The target is a peptidyl-prolyl cis-trans isomerase from Saprospirales.

Target sequence: MVVVDVKSEADFQAEQSQKQAEAEAEAETIRARAPQVLAAAKDMVAKYAAGELAGQVQRTGTGLGYIIEQEGSGPMPEAGRAVSVQYAGLLTDGTVFDNSFERGSPIQFPLGVGRVIPGWDEGIALLKEGGSGYLFIPHQLGYGEAGSPPVIPGNAELVFFVELIKAN

Starting nanobody, numbered sequentially along the chain: QVQLVESGGGLVQAGGSLRLSCVVSGSSLDLYIIGWYRQAPGKQRELVAAILSDGSTFYVDSVKGRFTISKDNAKKTVYLQMNSLKPEDTADYFCNLRAFPYRGSDVWGQGTQVTVSS

Predicted complex (target, then binder):
Amino acid sequence: MVVVDVKSEADFQAEQSQKQAEAEAEAETIRARAPQVLAAAKDMVAKYAAGELAGQVQRTGTGLGYIIEQEGSGPMPEAGRAVSVQYAGLLTDGTVFDNSFERGSPIQFPLGVGRVIPGWDEGIALLKEGGSGYLFIPHQLGYGEAGSPPVIPGNAELVFFVELIKAN
Amino acid sequence: QVQLVESGGGLVQAGGSLRLSCVVSGSSLDLYIIGWYRQAPGKQRELVAAILSDGSTFYVDSVKGRFTISKDNAKKTVYLQMNSLKPEDTADYFCNLRAFPYRGSDVWGQGTQVTVSS
């Protein structure tokens, strides 16, 4: 099928090219951060596993552990509203099982409605927009006794570095 | 919006080969961990193979050495090459996209049937 409206097609192509270029530039900026973020996250996990963070990790009533590194200056996220989050996910042995930095984009999801594991629904709600920190997620608030094979073993405690990029 | 379409299933004799395809639309393959699962009649859906976002691959023991998962980013397609097929491999095969921290897998295809006759 050939589109015959050359003027409209030319304008559409130019707009799409600019949007693609802007998205690629943002992704490159995000990917450039990946080495430092992952190295810091691995160091944090090593300290956690060695018991060196006992006085620094806060615990909620559900058992979720957390450390706030940056408070953030924007709004608190509201339940049911979309959030945009950068993250790095690690097992307690330091294995990075996933991260958004190497992918070049944050993930977006409605907060507080069970789209994500319970530790995230609770943990992300503790941050203000622009905030960041670590979540220490017991398996009951993660993937449970079953895990998510082959990547997450059963009964796995998870550690996430998270940045709340956009709230609401 | 991400969509998955599987193809390549069919009837094959034991010892034969099939290549399954999963075409992904609406997103880059690099954003996801992609898995192939199967479900035999009366059984639970089980993981068969996965290709992680860093390109590493995983296989369950029952298919290791016989099945190969791969992807072609240009075609937005994930493949499962199935060799030395056995009647036990008879199942519906599904591809799946996953990103942690999502609960379970949220994006599935409709599946493609593989029947291996003895």
């Amino acid at each position: 099928m050939v589109v015959v409206d050359v003027k409209s097609e030319a304008d559409f192509q130019a707009e799409q090219s600019q949007k693609q270029a802007e998205a690629e530039a943002e992704a490159e900026t995000i990917r450039a951060r990946a080495p430092q973020v992952l190295a810091a996250a691995k160091d944090m996990v090593a300290k956690y596993a060695a018991g060196e963070l006992a006085g620094q990790v806060q615990r909620t009533g559900t058992g979720l552990g957390y450390i706030i590194e940056q408070e953030g200056s924007g709004p608190m996220p509201e339940a049911g509203r979309a959030v945009s989050v950068q993250y790095a996910g690690l097992l307690t042995d330091g294995t990075v099982f996933d991260n958004s930095f190497e992918r070049g984009s944050p993930i977006q999801f409605p907060l507080g409605v069970g789209r994500v594991i319970p530790g995230w629904d609770e943990g992300i709600a503790l941050l203000k927009e622009g905030g960041s920190g670590y979540l220490f997620i017991p398996h009951q608030l993660g993937y449970g006794e079953a895990g998510s094979p082959p990547v997450i073993p059963g009964n796995a405690e998870l550690v996430f570095f998270v940045e709340l990029i956009k709230a609401n | 919006q991400v969509q998955l379409v599987e193809s390549g299933g069919g009837l094959v004799q034991a010892g034969g080969s099939l290549r399954l395809s999963c075409v992904v639309s609406g997103s880059s393959l690099d954003l996801y961990i992609i898995g192939w699962y199967r479900q035999a009649p009366g059984k639970q859906r089980e993981l068969v193979a996965a290709i992680l976002s860093d390109g590493s691959t995983f296989y369950v023991d029952s298919v290791k050495g016989r099945f190969t998962i791969s992807k072609d980013n240009a075609k937005k397609t994930v493949y499962l090459q199935m060799n030395s097929l056995k009647p036990e491999d008879t199942a519906d095969y599904f591809c799946n996209l996953r990103a942690f921290p999502y609960r379970g897998s949220d994006v599935w295809g409709q599946g493609t049937q593989v029947t291996v006759s003895s």

Every structure and outcome here comes from computational prediction, and no binding was measured.

## Candidate 1

Binder Arg98 hydrogen-bonds to target Ser148, while binder Pro101 nestles among target Ile107, Val116, Ile117, Trp120 and Phe160. What do Arg98Leu and Pro101Ser do to binding?

Prediction: Decline. No reliable pose emerges. Losing a hydrogen bond and putting polar serine in a greasy pocket could both contribute.

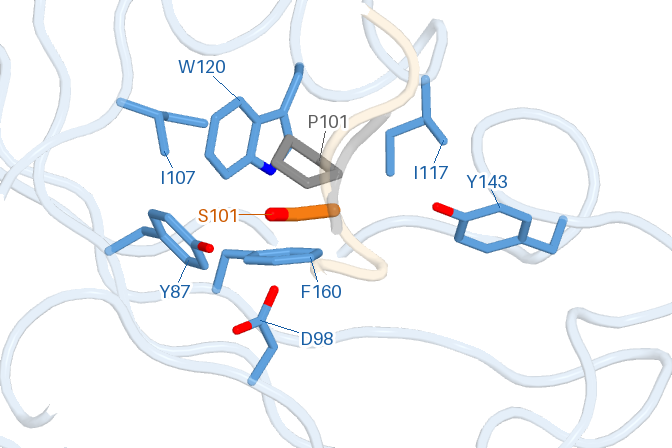
Pro101Ser near target Ile107, Trp120 and Phe160, with the old side chain gray, the new one orange and target residues blue. Only one of the repeated predictions is pictured each time, with dashes for its possible hydrogen bonds; the discussion ignores those that don't recur across predictions.

## Candidate 2

In CDR2, binder Ala50 grazes target Pro150 and binder Leu52 rests on target Val151. What are Ala50Arg and Leu52Glu likely to do?

Prediction: Likely weaken binding. The nanobody cannot be placed confidently, perhaps because two charges now face a nonpolar loop.

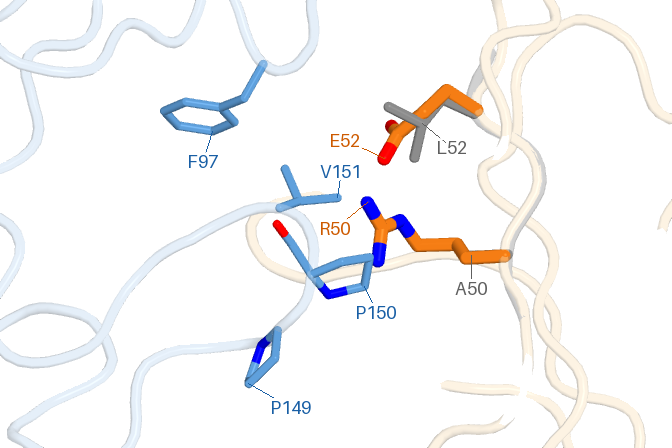
Ala50Arg and Leu52Glu, overlaid on the earlier design's pose, near target Pro150 and Val151.

## Candidate 3

Binder Leu31 lies against target Arg103 and bonds to it through the backbone; binder Ala99 brushes target Asp98. What's the verdict on Leu31Arg and Ala99Pro?

Prediction: Unfavorable, with weaker binding and an uncertain pose. The arginines may repel each other, or proline may distort CDR3. The starting design remains the current lead.

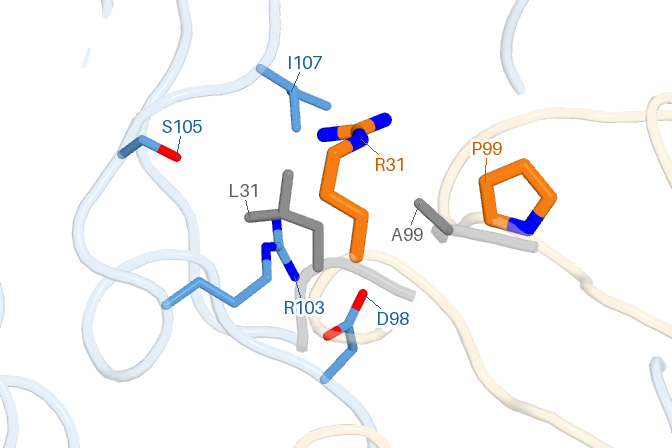
Leu31Arg and Ala99Pro near target Asp98 and Arg103.

## Candidate 4

Binder Phe100 touches target Phe97, Tyr143, Val151 and their neighbors, and its backbone bonds to target Tyr87 and Asp98. Binder Pro101 occupies the Trp120 pocket. How do Phe100Leu and Pro101Leu affect binding?

Prediction: Large improvement. Leu100 contacts target Phe97 and Val151, its backbone now bonding to Tyr143. Leu101 meets target Tyr87, Ile107, Ile117, Trp120 and Phe160. Binder Arg98 also gains a bond to the backbone of target Pro149.

The leucines may seat the loop better, though neither can be credited alone. Both carry forward into the current lead.

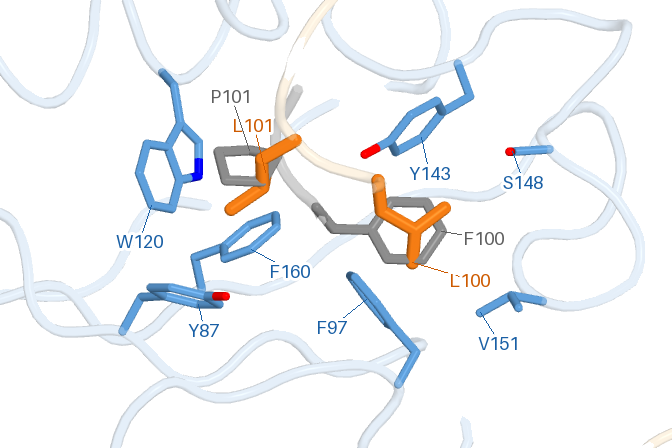
Phe100Leu and Pro101Leu among target Tyr87, Phe97, Trp120 and Val151.

## Candidate 5

Binder Arg98 bonds to target Ser148 and Pro149. Binder Arg103 runs along target Arg115, Val116 and Ile117, pairing backbones with Arg115. What are Arg98Phe and Arg103Tyr likely to do?

Prediction: Likely diminish binding sharply. There is no dependable pose to inspect, but phenylalanine cannot supply Arg98's side-chain hydrogen bonds.

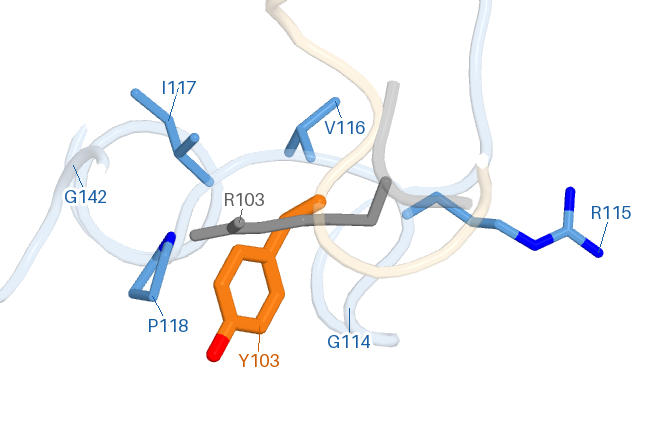
Arg103Tyr beside target Arg115, Val116 and Ile117.

## Candidate 6

Binder Leu100 touches target Phe97 and Val151, and binder Arg103 follows the target's Arg115 loop. What's the verdict on Leu100Met and Arg103Phe?

Prediction: Strongly unfavorable. Met100 adds contact with target Tyr143 and Ile152. Phe103 keeps the backbone bond but otherwise leaves target Arg115, and binder Leu101 loses target Ile117. Gains at one spot may be unsettling the rest of the loop.

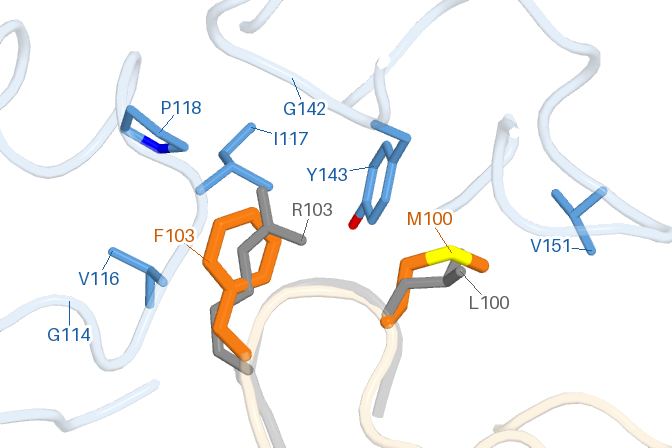
Leu100Met and Arg103Phe near target Val116, Ile117, Tyr143 and Val151.

## Candidate 7

Binder Leu31 leans on target Arg103, and binder Leu101 fills the Trp120 pocket. What follows from Leu31Ile and Leu101Tyr?

Prediction: A steep decline in binding. Ile31 holds no lasting contact. Tyr101 makes backbone bonds to target Ile117 and Tyr143 but no longer packs against Ile117 or Phe160, suggesting that its ring fits the pocket less well.

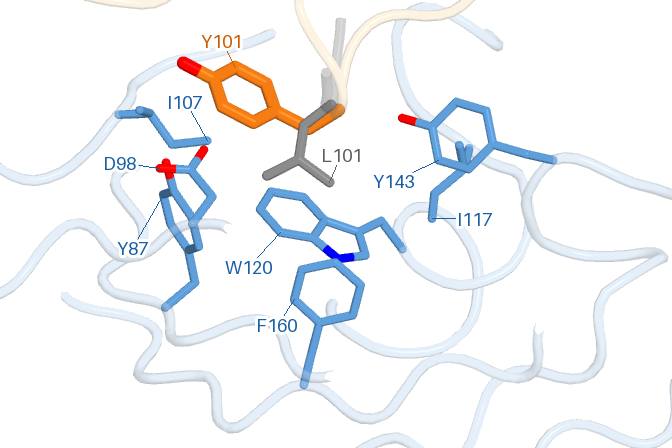
Leu101Tyr among target Tyr87, Ile117, Trp120 and Phe160.

## Candidate 8

Binder Leu52 covers target Val151, while binder Arg103 stretches from target Arg115 to Ile117. What are Leu52Asp and Arg103Val likely to do?

Prediction: Likely reduce binding. Asp52 only skims target Phe97 and Val151, and Val103 loses target Ile117. Both shorter side chains appear to cover less nonpolar surface.

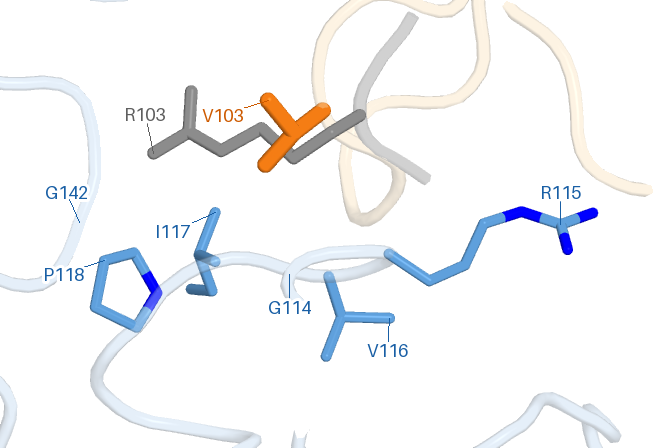
Arg103Val beside target Arg115, Val116 and Ile117.

## Candidate 9

Binder Leu100 sits against target Phe97 and Val151, with binder Arg103 along the Arg115 loop. What's the verdict on Leu100Val and Arg103Ile?

Prediction: Unfavorable, with much weaker binding. Val100 trades target Val151 for Tyr143 and Ile152, while Ile103 keeps arginine's partners. The contacts don't explain so large a drop.

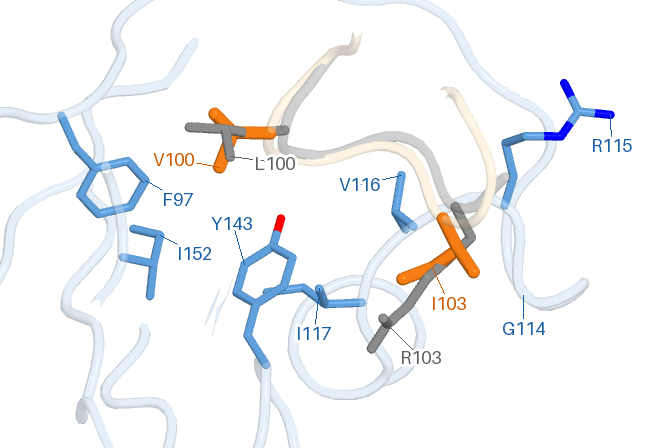
Leu100Val and Arg103Ile near target Phe97, Arg115, Tyr143 and Ile152.

## Candidate 10

Binder Leu101 sits in the Trp120 pocket. Binder Tyr102 touches target Ile107, Arg115 and Val116 and bonds to the Gln108 backbone. What do Leu101Pro and Tyr102Phe do to binding?

Prediction: Decline. Phe102 gives up that bond and gains target Phe109. Pro101 retains only target Ile107 and Trp120, so an underfilled pocket is a plausible cause.

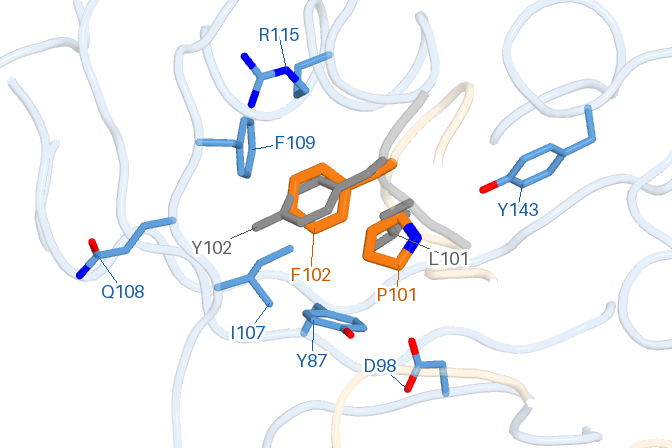
Leu101Pro and Tyr102Phe near target Tyr87, Ile107, Gln108 and Phe109.

## Candidate 11

Binder Asp30 touches target Arg103, and binder Tyr102 spans target Ile107, Arg115 and Val116. What are Asp30Asn and Tyr102Thr likely to do?

Prediction: Likely weaken binding greatly. Neutral Asn30 makes only glancing contact with target Glu102 and Arg103. Thr102 reaches just Ile107, probably being too small to bridge this patch.

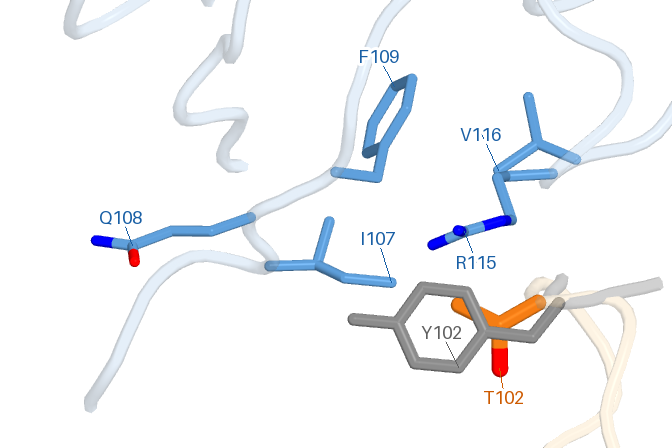
Tyr102Thr near target Ile107, Arg115 and Val116.

## Candidate 12

Binder Arg98 bonds to target Ser148 and Pro149, and binder Tyr102 to the backbone of target Gln108. What's the verdict on Arg98Lys and Tyr102Ser?

Prediction: Strongly unfavorable, with no trustworthy pose. Lysine keeps the charge but lacks arginine's branched hydrogen-bonding tip, and serine offers little packing surface. Either could matter.

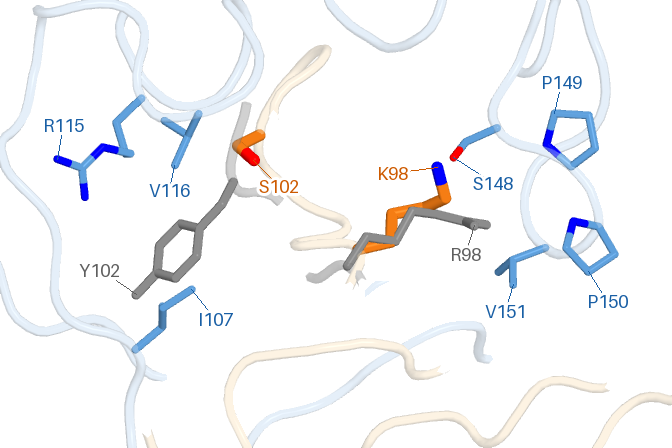
Arg98Lys and Tyr102Ser near target Ile107, Val116, Ser148 and Pro149.

## Candidate 13

Binder Ile33 contacts target Val151, while binder Tyr102 lies across target Ile107, Arg115 and Val116. What do Ile33Leu and Tyr102Phe do to binding?

Prediction: Improvement. Leu33 keeps target Val151, and Phe102 again exchanges the Gln108 bond for contact with target Phe109. The ring seems to matter more than the hydroxyl, although Leu33 may share the credit. Both changes join the current lead.

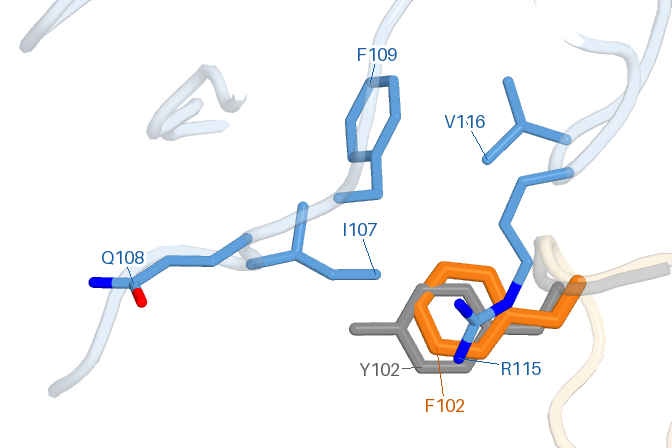
Tyr102Phe among target Ile107, Phe109, Arg115 and Val116.

## Candidate 14

Binder Arg98 still bonds to target Ser148 and Pro149, and binder Phe102 covers target Ile107, Phe109, Arg115 and Val116. What are Arg98Gln and Phe102Leu likely to do?

Prediction: Likely diminish binding substantially. Gln98 finds no stable partner, Leu102 keeps only target Ile107, and binder Leu101 loses a backbone bond to target Ile117. Both replacements may lack the necessary reach.

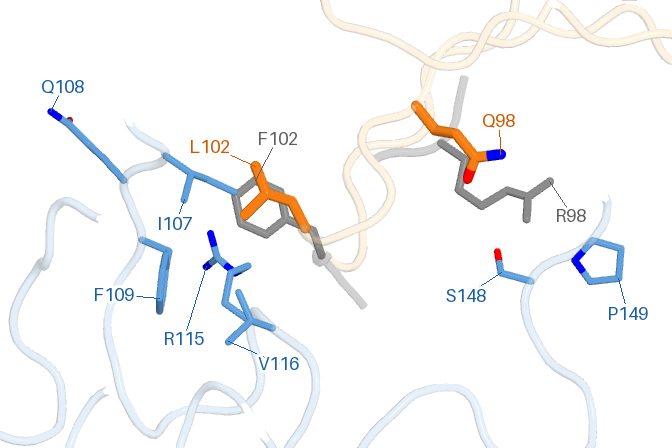
Arg98Gln and Phe102Leu near target Ile107, Phe109, Ser148 and Pro149.

## Candidate 15

Binder Ser53 lightly touches target Asp98, and binder Phe58 rests on target Pro150. What's the verdict on Ser53Arg and Phe58Tyr?

Prediction: Unfavorable, with weaker binding. Tyr58 keeps target Pro150. Arg53 forms a salt bridge with target Asp98 but also approaches target Arg103, where repulsion may offset the gain. Binder Leu101 also loses packing against target Ile117.

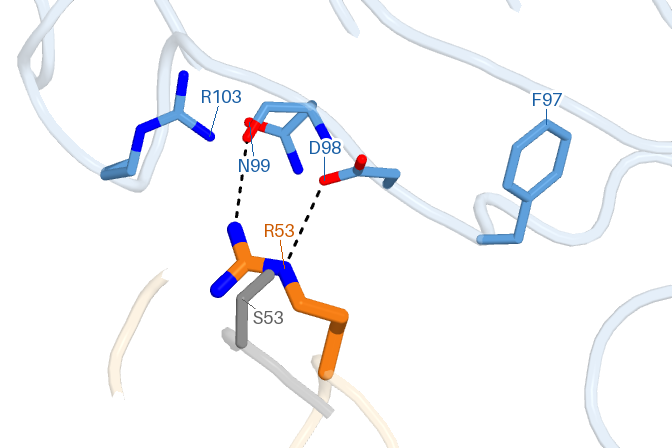
Ser53Arg near target Asp98 and Arg103.

## Candidate 16

Binder Leu33 touches target Val151, and binder Leu101 occupies the Trp120 pocket. What follows from Leu33Asp and Leu101Phe?

Prediction: A large decline in binding, with the pose left unresolved. A charge against valine and a rigid ring in the pocket are both possible causes.

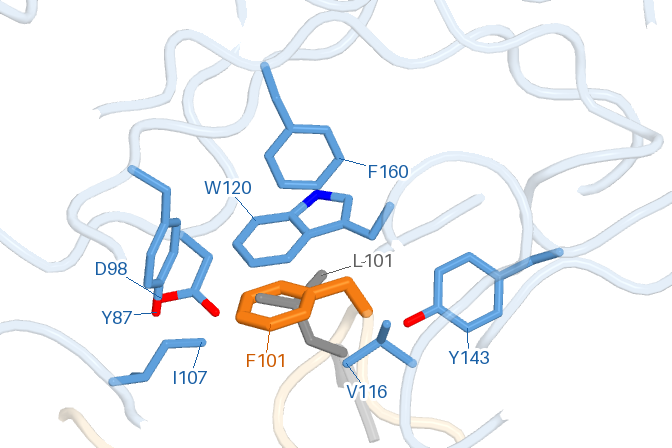
Leu101Phe among target Tyr87, Ile107, Trp120 and Phe160.

## What this target wants

The best design is candidate 13, carrying Ile33Leu, Phe100Leu, Pro101Leu and Tyr102Phe. It has a confidently modelled interface and is predicted to bind far better than the start.

Final sequence: QVQLVESGGGLVQAGGSLRLSCVVSGSSLDLYLIGWYRQAPGKQRELVAAILSDGSTFYVDSVKGRFTISKDNAKKTVYLQMNSLKPEDTADYFCNLRALLFRGSDVWGQGTQVTVSS

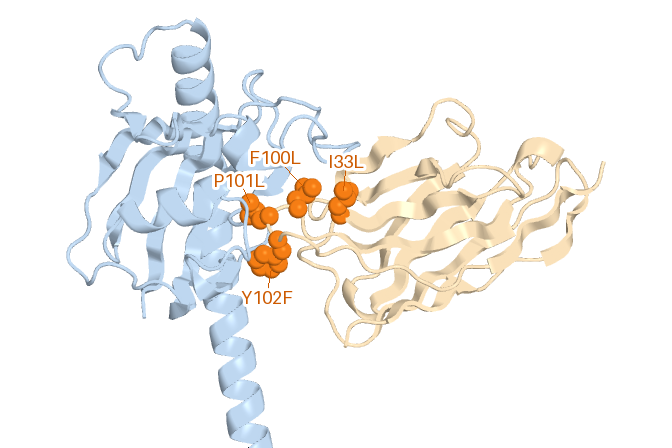
The whole final complex, with the target pale blue, the binder pale orange and the changed side chains as orange spheres.

The predictions favor a CDR3 with closely fitted hydrophobic side chains. Leucine suits binder position 100, beside target Val151, and position 101, in the pocket of target Tyr87, Ile107, Ile117, Trp120 and Phe160. Position 102 favors an aromatic ring across target Ile107, Phe109, Arg115 and Val116, with no apparent need for a hydroxyl.

Arginines flank this core. Binder Arg98 bonds to target Ser148 and Pro149, and binder Arg103 follows the target's Arg115 loop. Every candidate replacing either fared worse. Farther out, nonpolar binder residues 33, 47, 52 and 58 cover target Pro150 and Val151, while binder Asp30 meets target Arg103.

The predictions discourage charges facing target Pro150 and Val151, added arginines near target Arg103, aromatic rings at binder 101 and small side chains at binder 102. Because changes always came in pairs, each single-position preference remains an inference.